The target is translation initiation factor IF-1 from the Terrabacteria group.

Target sequence: MSATEERELEGTVVEVLPKAMFRVRLSKGGEVFAHVSGDVKSLITRVLPGDRVRLELSPYHPGRGRIVTVVSRQSTS

Starting nanobody, numbered sequentially along the chain: QVQLVESGGGLVQAGGSLRLSCTASGYGFSKFNLAWYRQAPGKERELVAAIIGNVVTLYADSVKGRFTISRDNTKNTVSLQMDSLKPEDTAVYYCNAFRPNTETGDIEYFWGQGTQVTVSS

This is the structural model for those sequences.
């Protein structure tokens, strides 16, 4: 795999699945399965439906990605 | 189920162009992610390009800048524009539709029968 620039994609977790798998709806459209990468598992222990995430798609299995960041929801009330 | 039929393959000289097309029948085309794969004799099938949803695209390094994947949800088609073709692009090209299946926890895949692309020097 080359060092070609990869764009992080944003999405919303729509379903939490067994074995730390997540169905994610991308903000630009489409759905993929995603997992939390090993480095961030200790930091992301509470991924819930509705959470916004950033993820990278697999160049080999494009229906799969890895969550690299969870973006916290903020209230304005 | 989704049924996929490829067209547009053929023989072309190196440096030439071809446009592959794949037409889907069945419900829910717009809910599928789409891809093109290829397989040369004696080699494993490899991803060429994918479009996730309507706008997110992925390309194999060997085809970046030369190939463009697109979809048309009103015609239920996915296309692969192939420019600057090389002899190493010679392969059978397969249309692929895929989506998460949460009942199985796996990706559900549907495949076309393939179309031959041959690039002569």
């Amino acid at each position: 795999m080359s060092a070609t620039e990869e764009r992080e994609l944003e999405g919303t977790v729509v379903e939490v699945l067994p074995k730390a798998m997540f169905r994610v709806r991308l903000s630009k459209g489409g759905e993929v399965f995603a997992h939390v990468s090993g480095d961030v598992k200790s930091l992301i222990t509470r991924v819930l439906p509705g959470d916004r995430v950033r993820l990278e798609l697999s160049p080999y299995h494009p229906g799969r990605g890895r969550i690299v960041t969870v973006v916290s929801r903020q209230s304005t009330s | 189920q989704v049924q996929l039929v490829e067209s547009g393959g053929g023989l072309v000289q190196a440096g030439g162009s071809l446009r592959l097309s794949c037409t889907a029948s069945g419900y829910g085309f717009s809910k599928f992610n789409l891809a093109w794969y290829r397989q040369a004799p004696g080699k494993e099938r490899e991803l060429v390009a994918a479009i996730i949803g309507n706008v997110v695209t992925l390309y194999a390094d060997s085809v970046k800048g030369r190939f463009t994947i697109s979809r048309d949800n009103t015609k239920n088609t996915v296309s692969l524009q192939m420019d600057s073709l090389k002899p190493e692009d010679t392969a059978v090209y397969y249309c692929n539709a895929f989506r998460p299946n949460t009942e199985t926890g796996d990706i559900e895949y549907f495949w076309g029968q393939g179309t031959q692309v041959t690039v002569s020097s």

Nothing here is measured in the laboratory: every structure and every effect on binding is a computed prediction.

We begin with A50R, and against the starting design, our first reference, the predicted advantage goes to the variant by a wide margin. In CDR2, the arginine rests against the target's Pro62, as the alanine did, but the whole pose shifts. Binder Leu47 and Ile52 leave Pro62, and Ile52 also leaves target Leu26. In exchange, binder Ser30 and Lys31 form backbone hydrogen bonds with target Gly30 and Glu31. The longer side chain probably helps by reseating the nanobody. A50R becomes the reference.

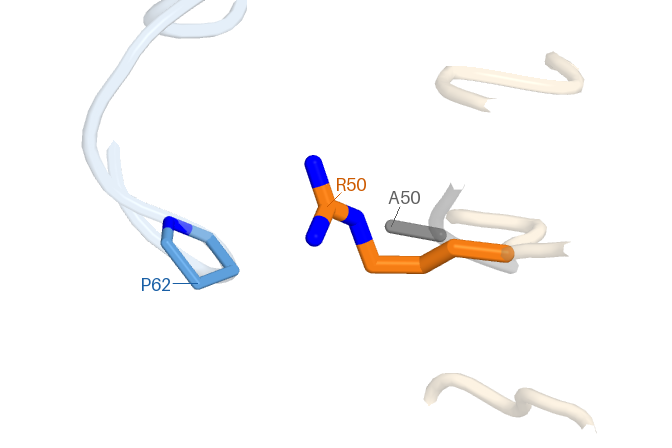
A50R beside target Pro62, with the old side chain gray, the new one orange and the target's residues blue. Only one of the repeated predictions is pictured each time, with dashes for its possible hydrogen bonds; the description keeps to bonds found in a majority of the models.

Round two puts N54G and V55D into CDR2, likely making a poorer binder than the reference. Asp55 gains a salt bridge to target Lys28, but gives up the valine's packing on target Leu9, while Gly54 only grazes the Lys28 that asparagine lay against. An exposed salt bridge may not repay that lost packing.

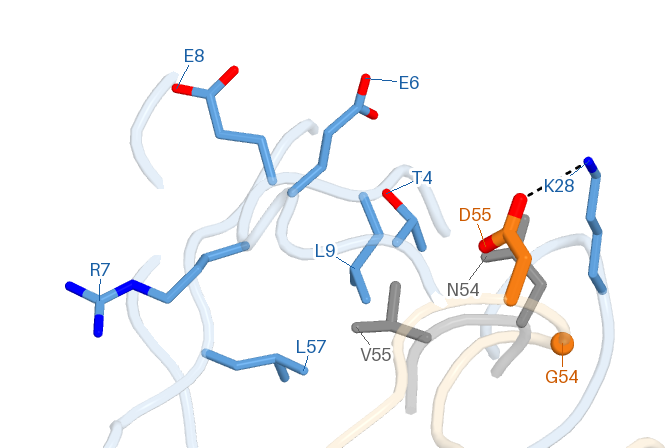
V55D and N54G with target Leu9, Lys28 and neighboring residues.

Next come N33S, R99S and D106G, predicted to weaken affinity sharply. No reliable pose emerges, so we have only the old contacts to reason from. Binder Asn33 hydrogen-bonds to the backbone of target Glu31, Arg99 forms a salt bridge with that glutamate while sitting near target Arg23, and Asp106 brushes target Phe33 and Arg64. Losing both links to Glu31 could explain the result.

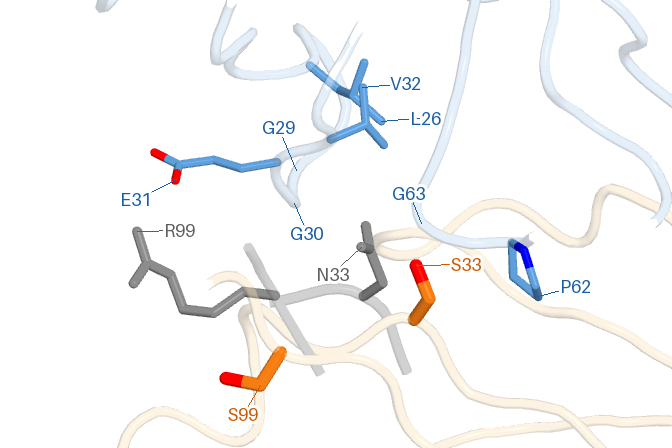
N33S and R99S near the target's Gly29 to Val32.

The variant with G53D and I107F shows a large loss in computed affinity and cannot be placed with confidence. Binder Gly53 bonds backbone to backbone with target Gly29, and Ile107 packs against target Phe33 and Gly63. Either larger side chain might crowd a close fit.

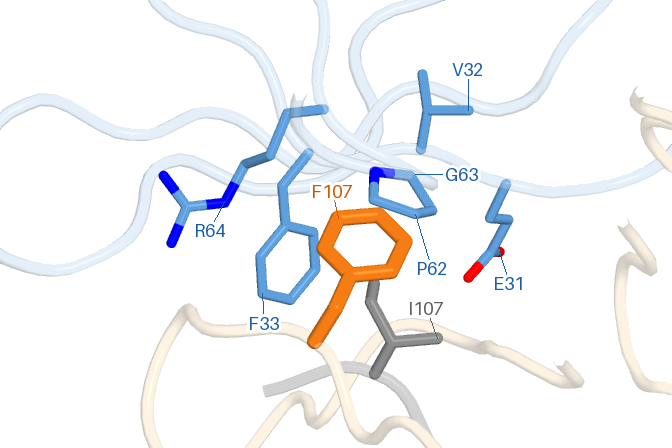
I107F with target Phe33, Pro62, Gly63 and Arg64.

As far as binding goes, T57Y with D106E is predicted to be detrimental. In CDR3, Glu106 skims target Phe33 and Arg64 just as aspartate did. In CDR2, Tyr57 finds no lasting partner, where threonine grazed target Leu57. Binder Val55 and Val56 gain some packing, but framework Arg71 and Asn73 let go of target Gly29 and Lys28, which may be the cost.

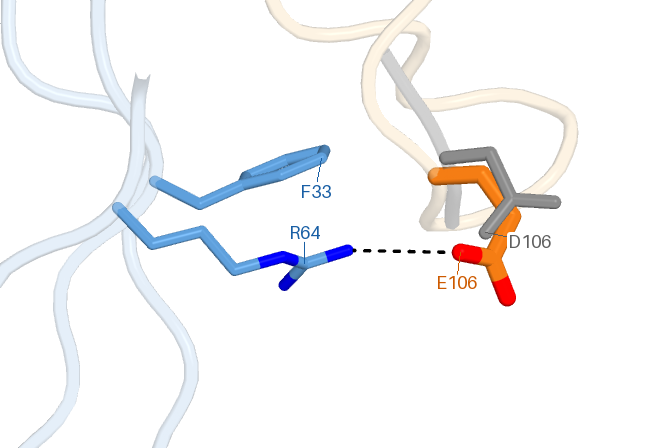
D106E beside target Phe33 and Arg64.

Round six sets V55W and T57Y against the reference, and the modelled advantage lies heavily with the reference. The pose is uncertain. Two bulky rings replace the valine on target Leu9 and the threonine near target Leu57, perhaps more than this surface can accommodate.

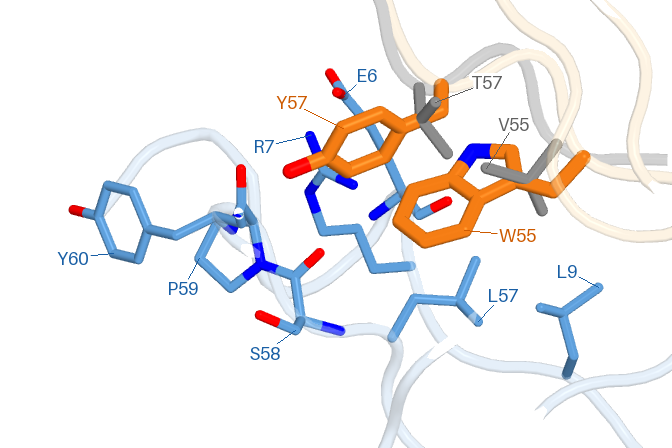
V55W and T57Y laid onto the earlier pose, near target Leu9, Leu57 and Pro59.

T57Y alone is likely a poorer binder than the reference. The tyrosine loses threonine's light touch on target Leu57 and makes no persistent contact of its own. Its neighbor Val56 gains packing on target Glu6, Leu9 and Leu57, so the contacts do not readily explain the decline.

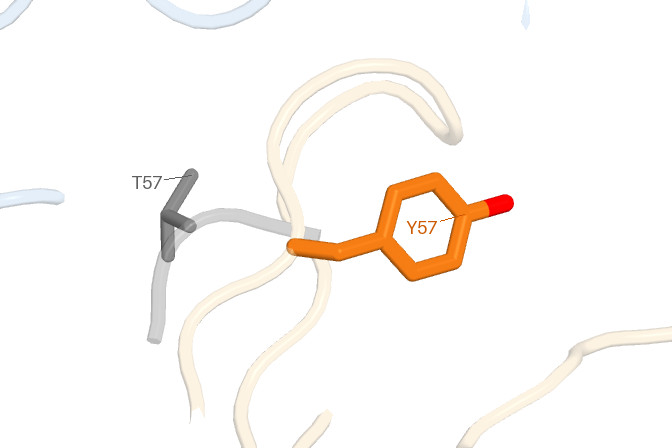
T57Y with the old binder laid onto the new pose, and no target residue close enough to draw.

Together, F32M, G53E and N54D greatly weaken predicted affinity, leaving no dependable pose. In the reference, binder Phe32 skims target Gly29 and Gly30, Gly53 bonds to Gly29, and Asn54 leans on target Lys28. All three changes disturb the fit to one short stretch, and we cannot separate their effects.

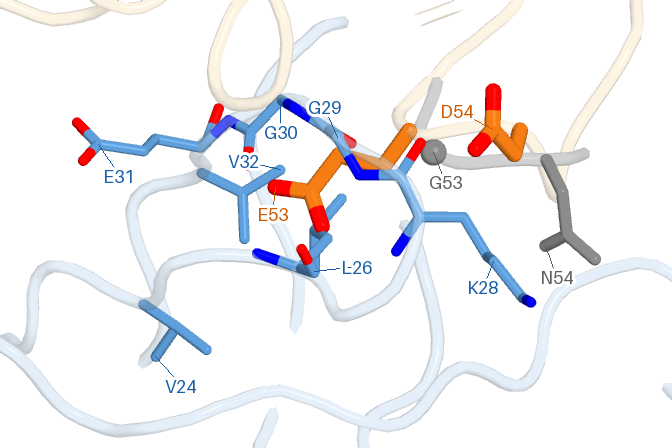
G53E and N54D laid onto the earlier pose, beside target Lys28, Gly29 and Gly30.

Round nine, K31S with G105M, brings a predicted gain in affinity. In CDR1, serine keeps the backbone bond and packing with target Glu31 while removing a positive charge near target Arg25. In CDR3, methionine trades glycine's backbone bond to target Arg64 for packing on target Leu17 and Phe33. Binder Arg99 loses both its salt bridge to Glu31 and its unfavorable approach to target Arg23. Less repulsion and more hydrophobic contact are both plausible causes, and both changes join the reference.

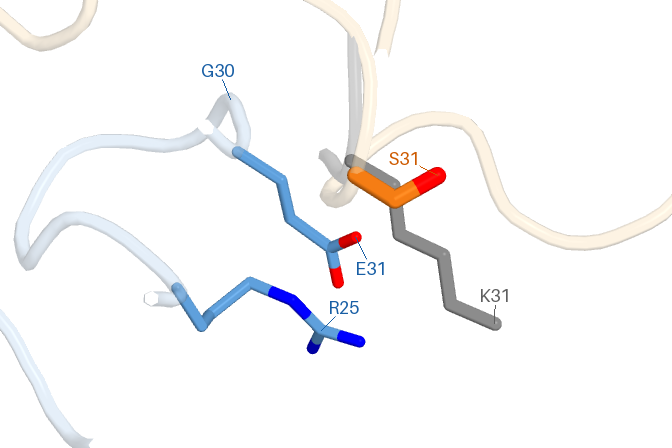
K31S with target Arg25, Gly30 and Glu31.

For binding, the combination of Y59F, P100L and T104R is computed to be highly detrimental, with no convincing pose. Binder Tyr59 and Thr104 have no stable contacts to lose, whereas Pro100 lies against target Arg23, Glu31, Val32 and Phe33. That makes the proline's replacement the natural suspect, though it is not isolated.

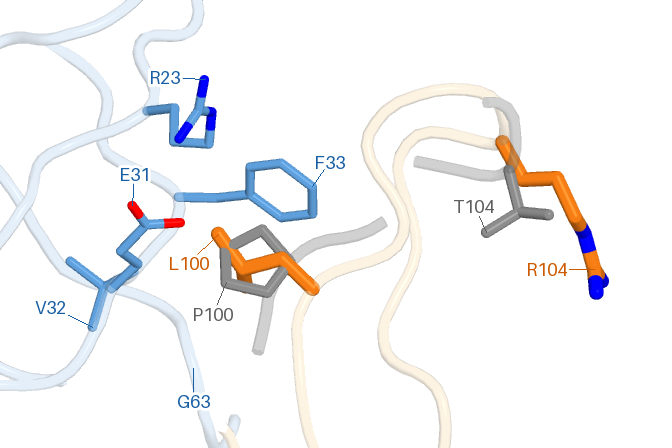
P100L and T104R with target Arg23 and Glu31 to Phe33.

Comparing N33D with the reference, the predicted advantage is overwhelmingly the reference's, and the variant finds no trustworthy pose. Aspartate is about the size of asparagine, but lacks the amide that can donate a hydrogen bond to target Glu31's backbone. It would also bring negative charge close to that glutamate.

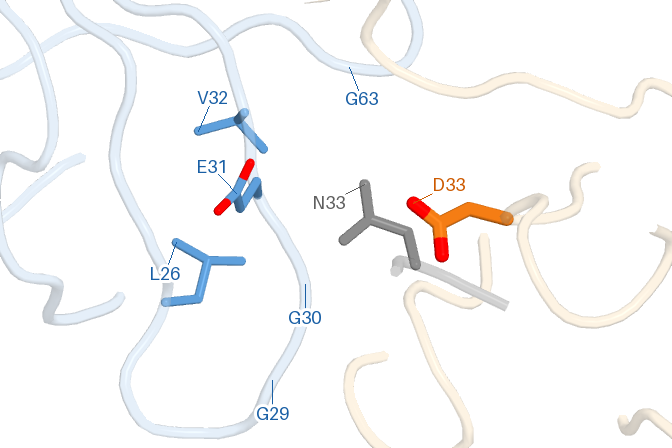
N33D near target Gly30, Glu31 and Val32.

N33K, with the opposite charge, is likely a far poorer binder than the reference, again without a settled pose. Lysine can donate hydrogen bonds, but is probably too long to reproduce this one. Taken with aspartate, it suggests that the site needs both asparagine's reach and its neutral amide.

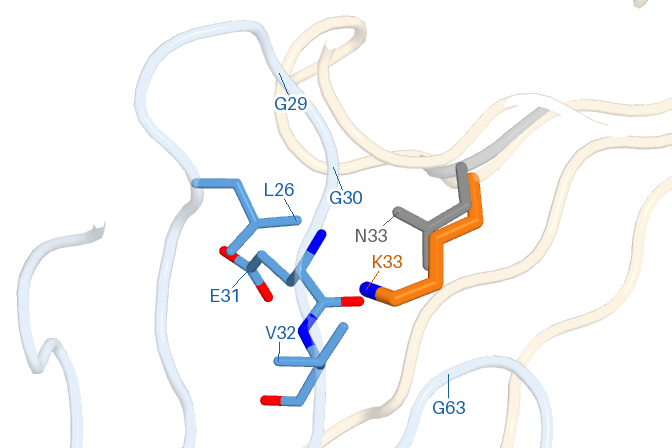
N33K laid onto the earlier pose, near target Gly30, Glu31 and Val32.

Y59F on its own leaves predicted affinity about as it is. Neither ring holds a contact with the target, so the hydroxyl seems dispensable. Binder Ser30 picks up a hydrogen bond to target Arg25 without evident benefit, and the reference stays.

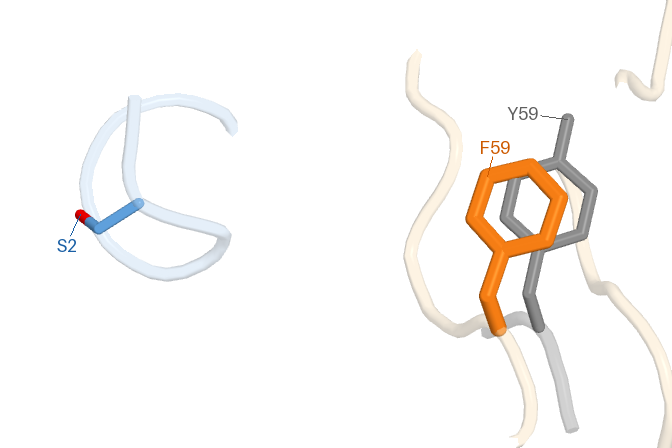
Y59F near target Ser2.

Pairing T57Y with P100L gives a large loss in modelled affinity. Tyr57 now packs on target Leu9, Leu26 and Leu57 and bonds to the backbone of target Gly29, while Leu100 keeps the proline's partners except Arg23. But the pose has moved, and despite other new CDR2 contacts, binder Ser30 and Ser31 lose their backbone bonds to target Gly30 and Glu31. That pairing appears to be worth more than what replaces it.

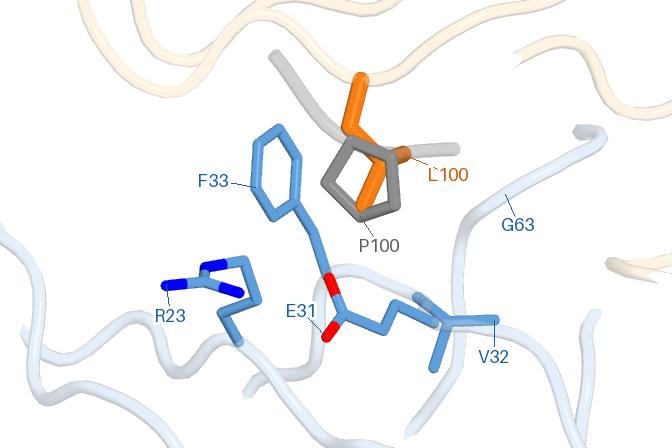
P100L with target Arg23, Glu31, Val32 and Phe33.

Where binding is concerned, G53L with I107T is expected to be very detrimental, and no clear pose forms. Leucine adds bulk where glycine meets target Gly29, and threonine puts a smaller, polar group where isoleucine covers target Phe33 and Gly63. Either could be responsible.

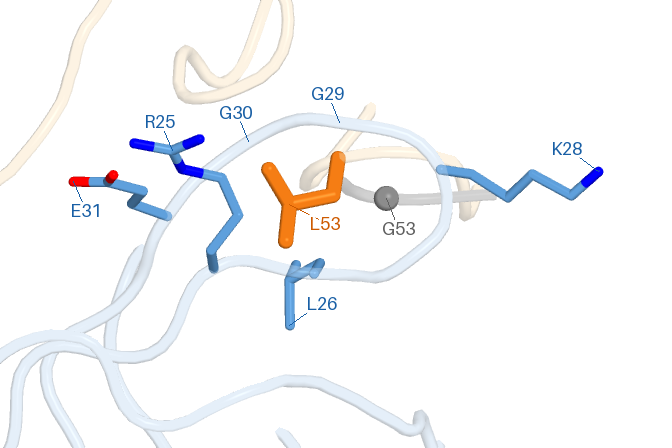
G53L laid onto the earlier pose, beside target Lys28, Gly29 and Gly30.

In round sixteen, I52Q, T57Y and Y59F face the reference, and the predicted advantage goes to the variant. Gln52 packs on target Leu57, as isoleucine did. Tyr57 now settles against target Ala3 and Pro59, and Phe59 lightly touches target Met1 and Ser2. The tyrosine was unfavorable alone in an earlier reference, so its value seems to depend on its surroundings. Glutamine may help it find this seat, but no variant tests that alone. All three are carried forward.

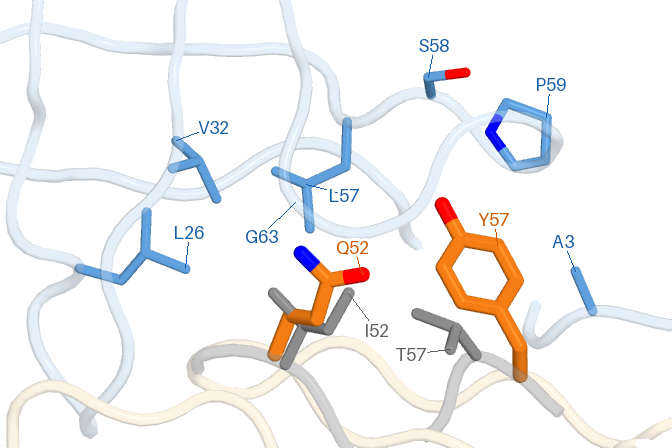
I52Q and T57Y with target Ala3, Leu57 and Pro59.

With S31N and G53I, we likely have a much poorer binder than the reference, and no credible pose. Both positions make backbone bonds, Ser31 to target Glu31 and Gly53 to target Gly29. Position 31 has already accommodated lysine, so suspicion falls more on the branched isoleucine.

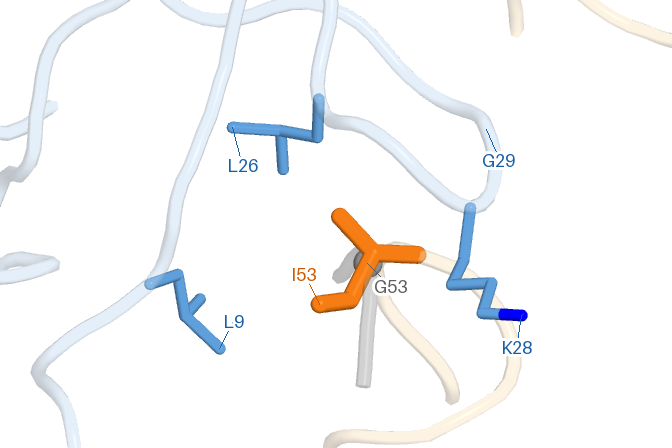
G53I with target Leu9, Leu26, Lys28 and Gly29.

F59W with I107L leaves computed affinity essentially unchanged. Tryptophan loses the faint contact with the target's N-terminus, and leucine keeps target Phe33 and Gly63 but not Arg64. Binder Asp106 loses its salt bridge to Arg64, and Phe98 and Thr102 shed some packing, apparently at little cost. We keep the reference.

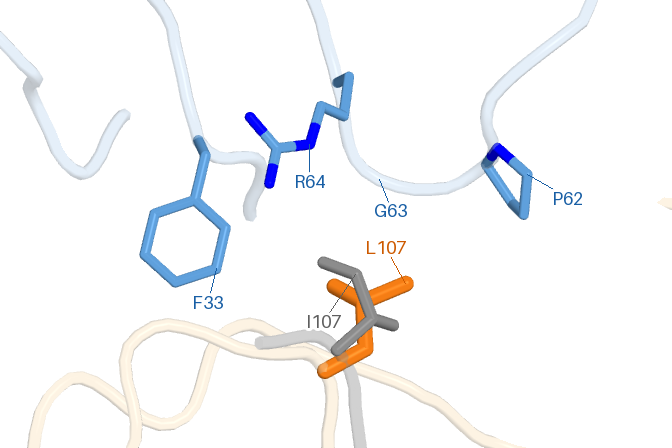
I107L with target Phe33, Pro62, Gly63 and Arg64.

The best design is therefore the one from round sixteen, carrying K31S, A50R, I52Q, T57Y, Y59F and G105M. It is predicted to bind far better than the start, with a confidently modelled interface.

Its sequence: QVQLVESGGGLVQAGGSLRLSCTASGYGFSSFNLAWYRQAPGKERELVARIQGNVVYLFADSVKGRFTISRDNTKNTVSLQMDSLKPEDTAVYYCNAFRPNTETMDIEYFWGQGTQVTVSS

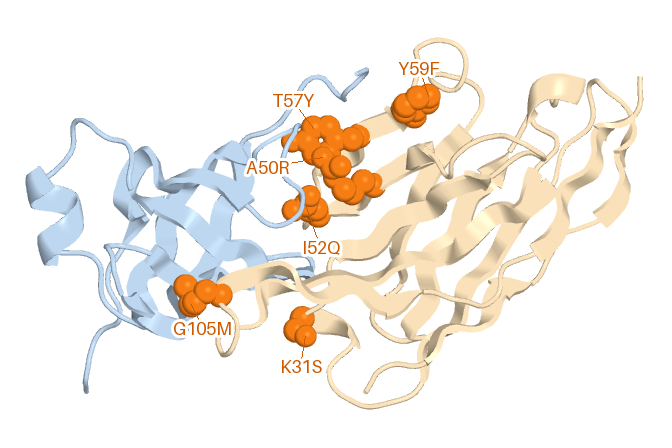
The final complex, with the target pale blue, the binder pale orange and side chains that differ from the start as orange spheres.

So what does this target want? Above all, the predictions favor a close backbone fit along its Gly29, Gly30 and Glu31, supplied by binder Gly53, Ser30 and Ser31. They favor asparagine at binder position 33, bonding to that same stretch, and arginine at 50, which in the best design packs on target Pro62 and bonds to the backbone of target Pro59.

They also favor nonpolar cover for the target's Phe33 and nearby Leu17, with binder Pro100, Met105 and isoleucine or leucine at 107. In CDR2, the preferred arrangement has a compact valine at 55 against target Leu9, and Tyr57 accompanied by Gln52 and Phe59. Binder position 59 appears tolerant of different aromatic rings.

The predictions argue against either charge at binder position 33, and against replacing Gly53 or Pro100, although those two were only ever changed alongside others. Individual salt bridges seem expendable, and extra packing is disfavored when it comes at the expense of the backbone pairing with the target's Gly30 and Glu31.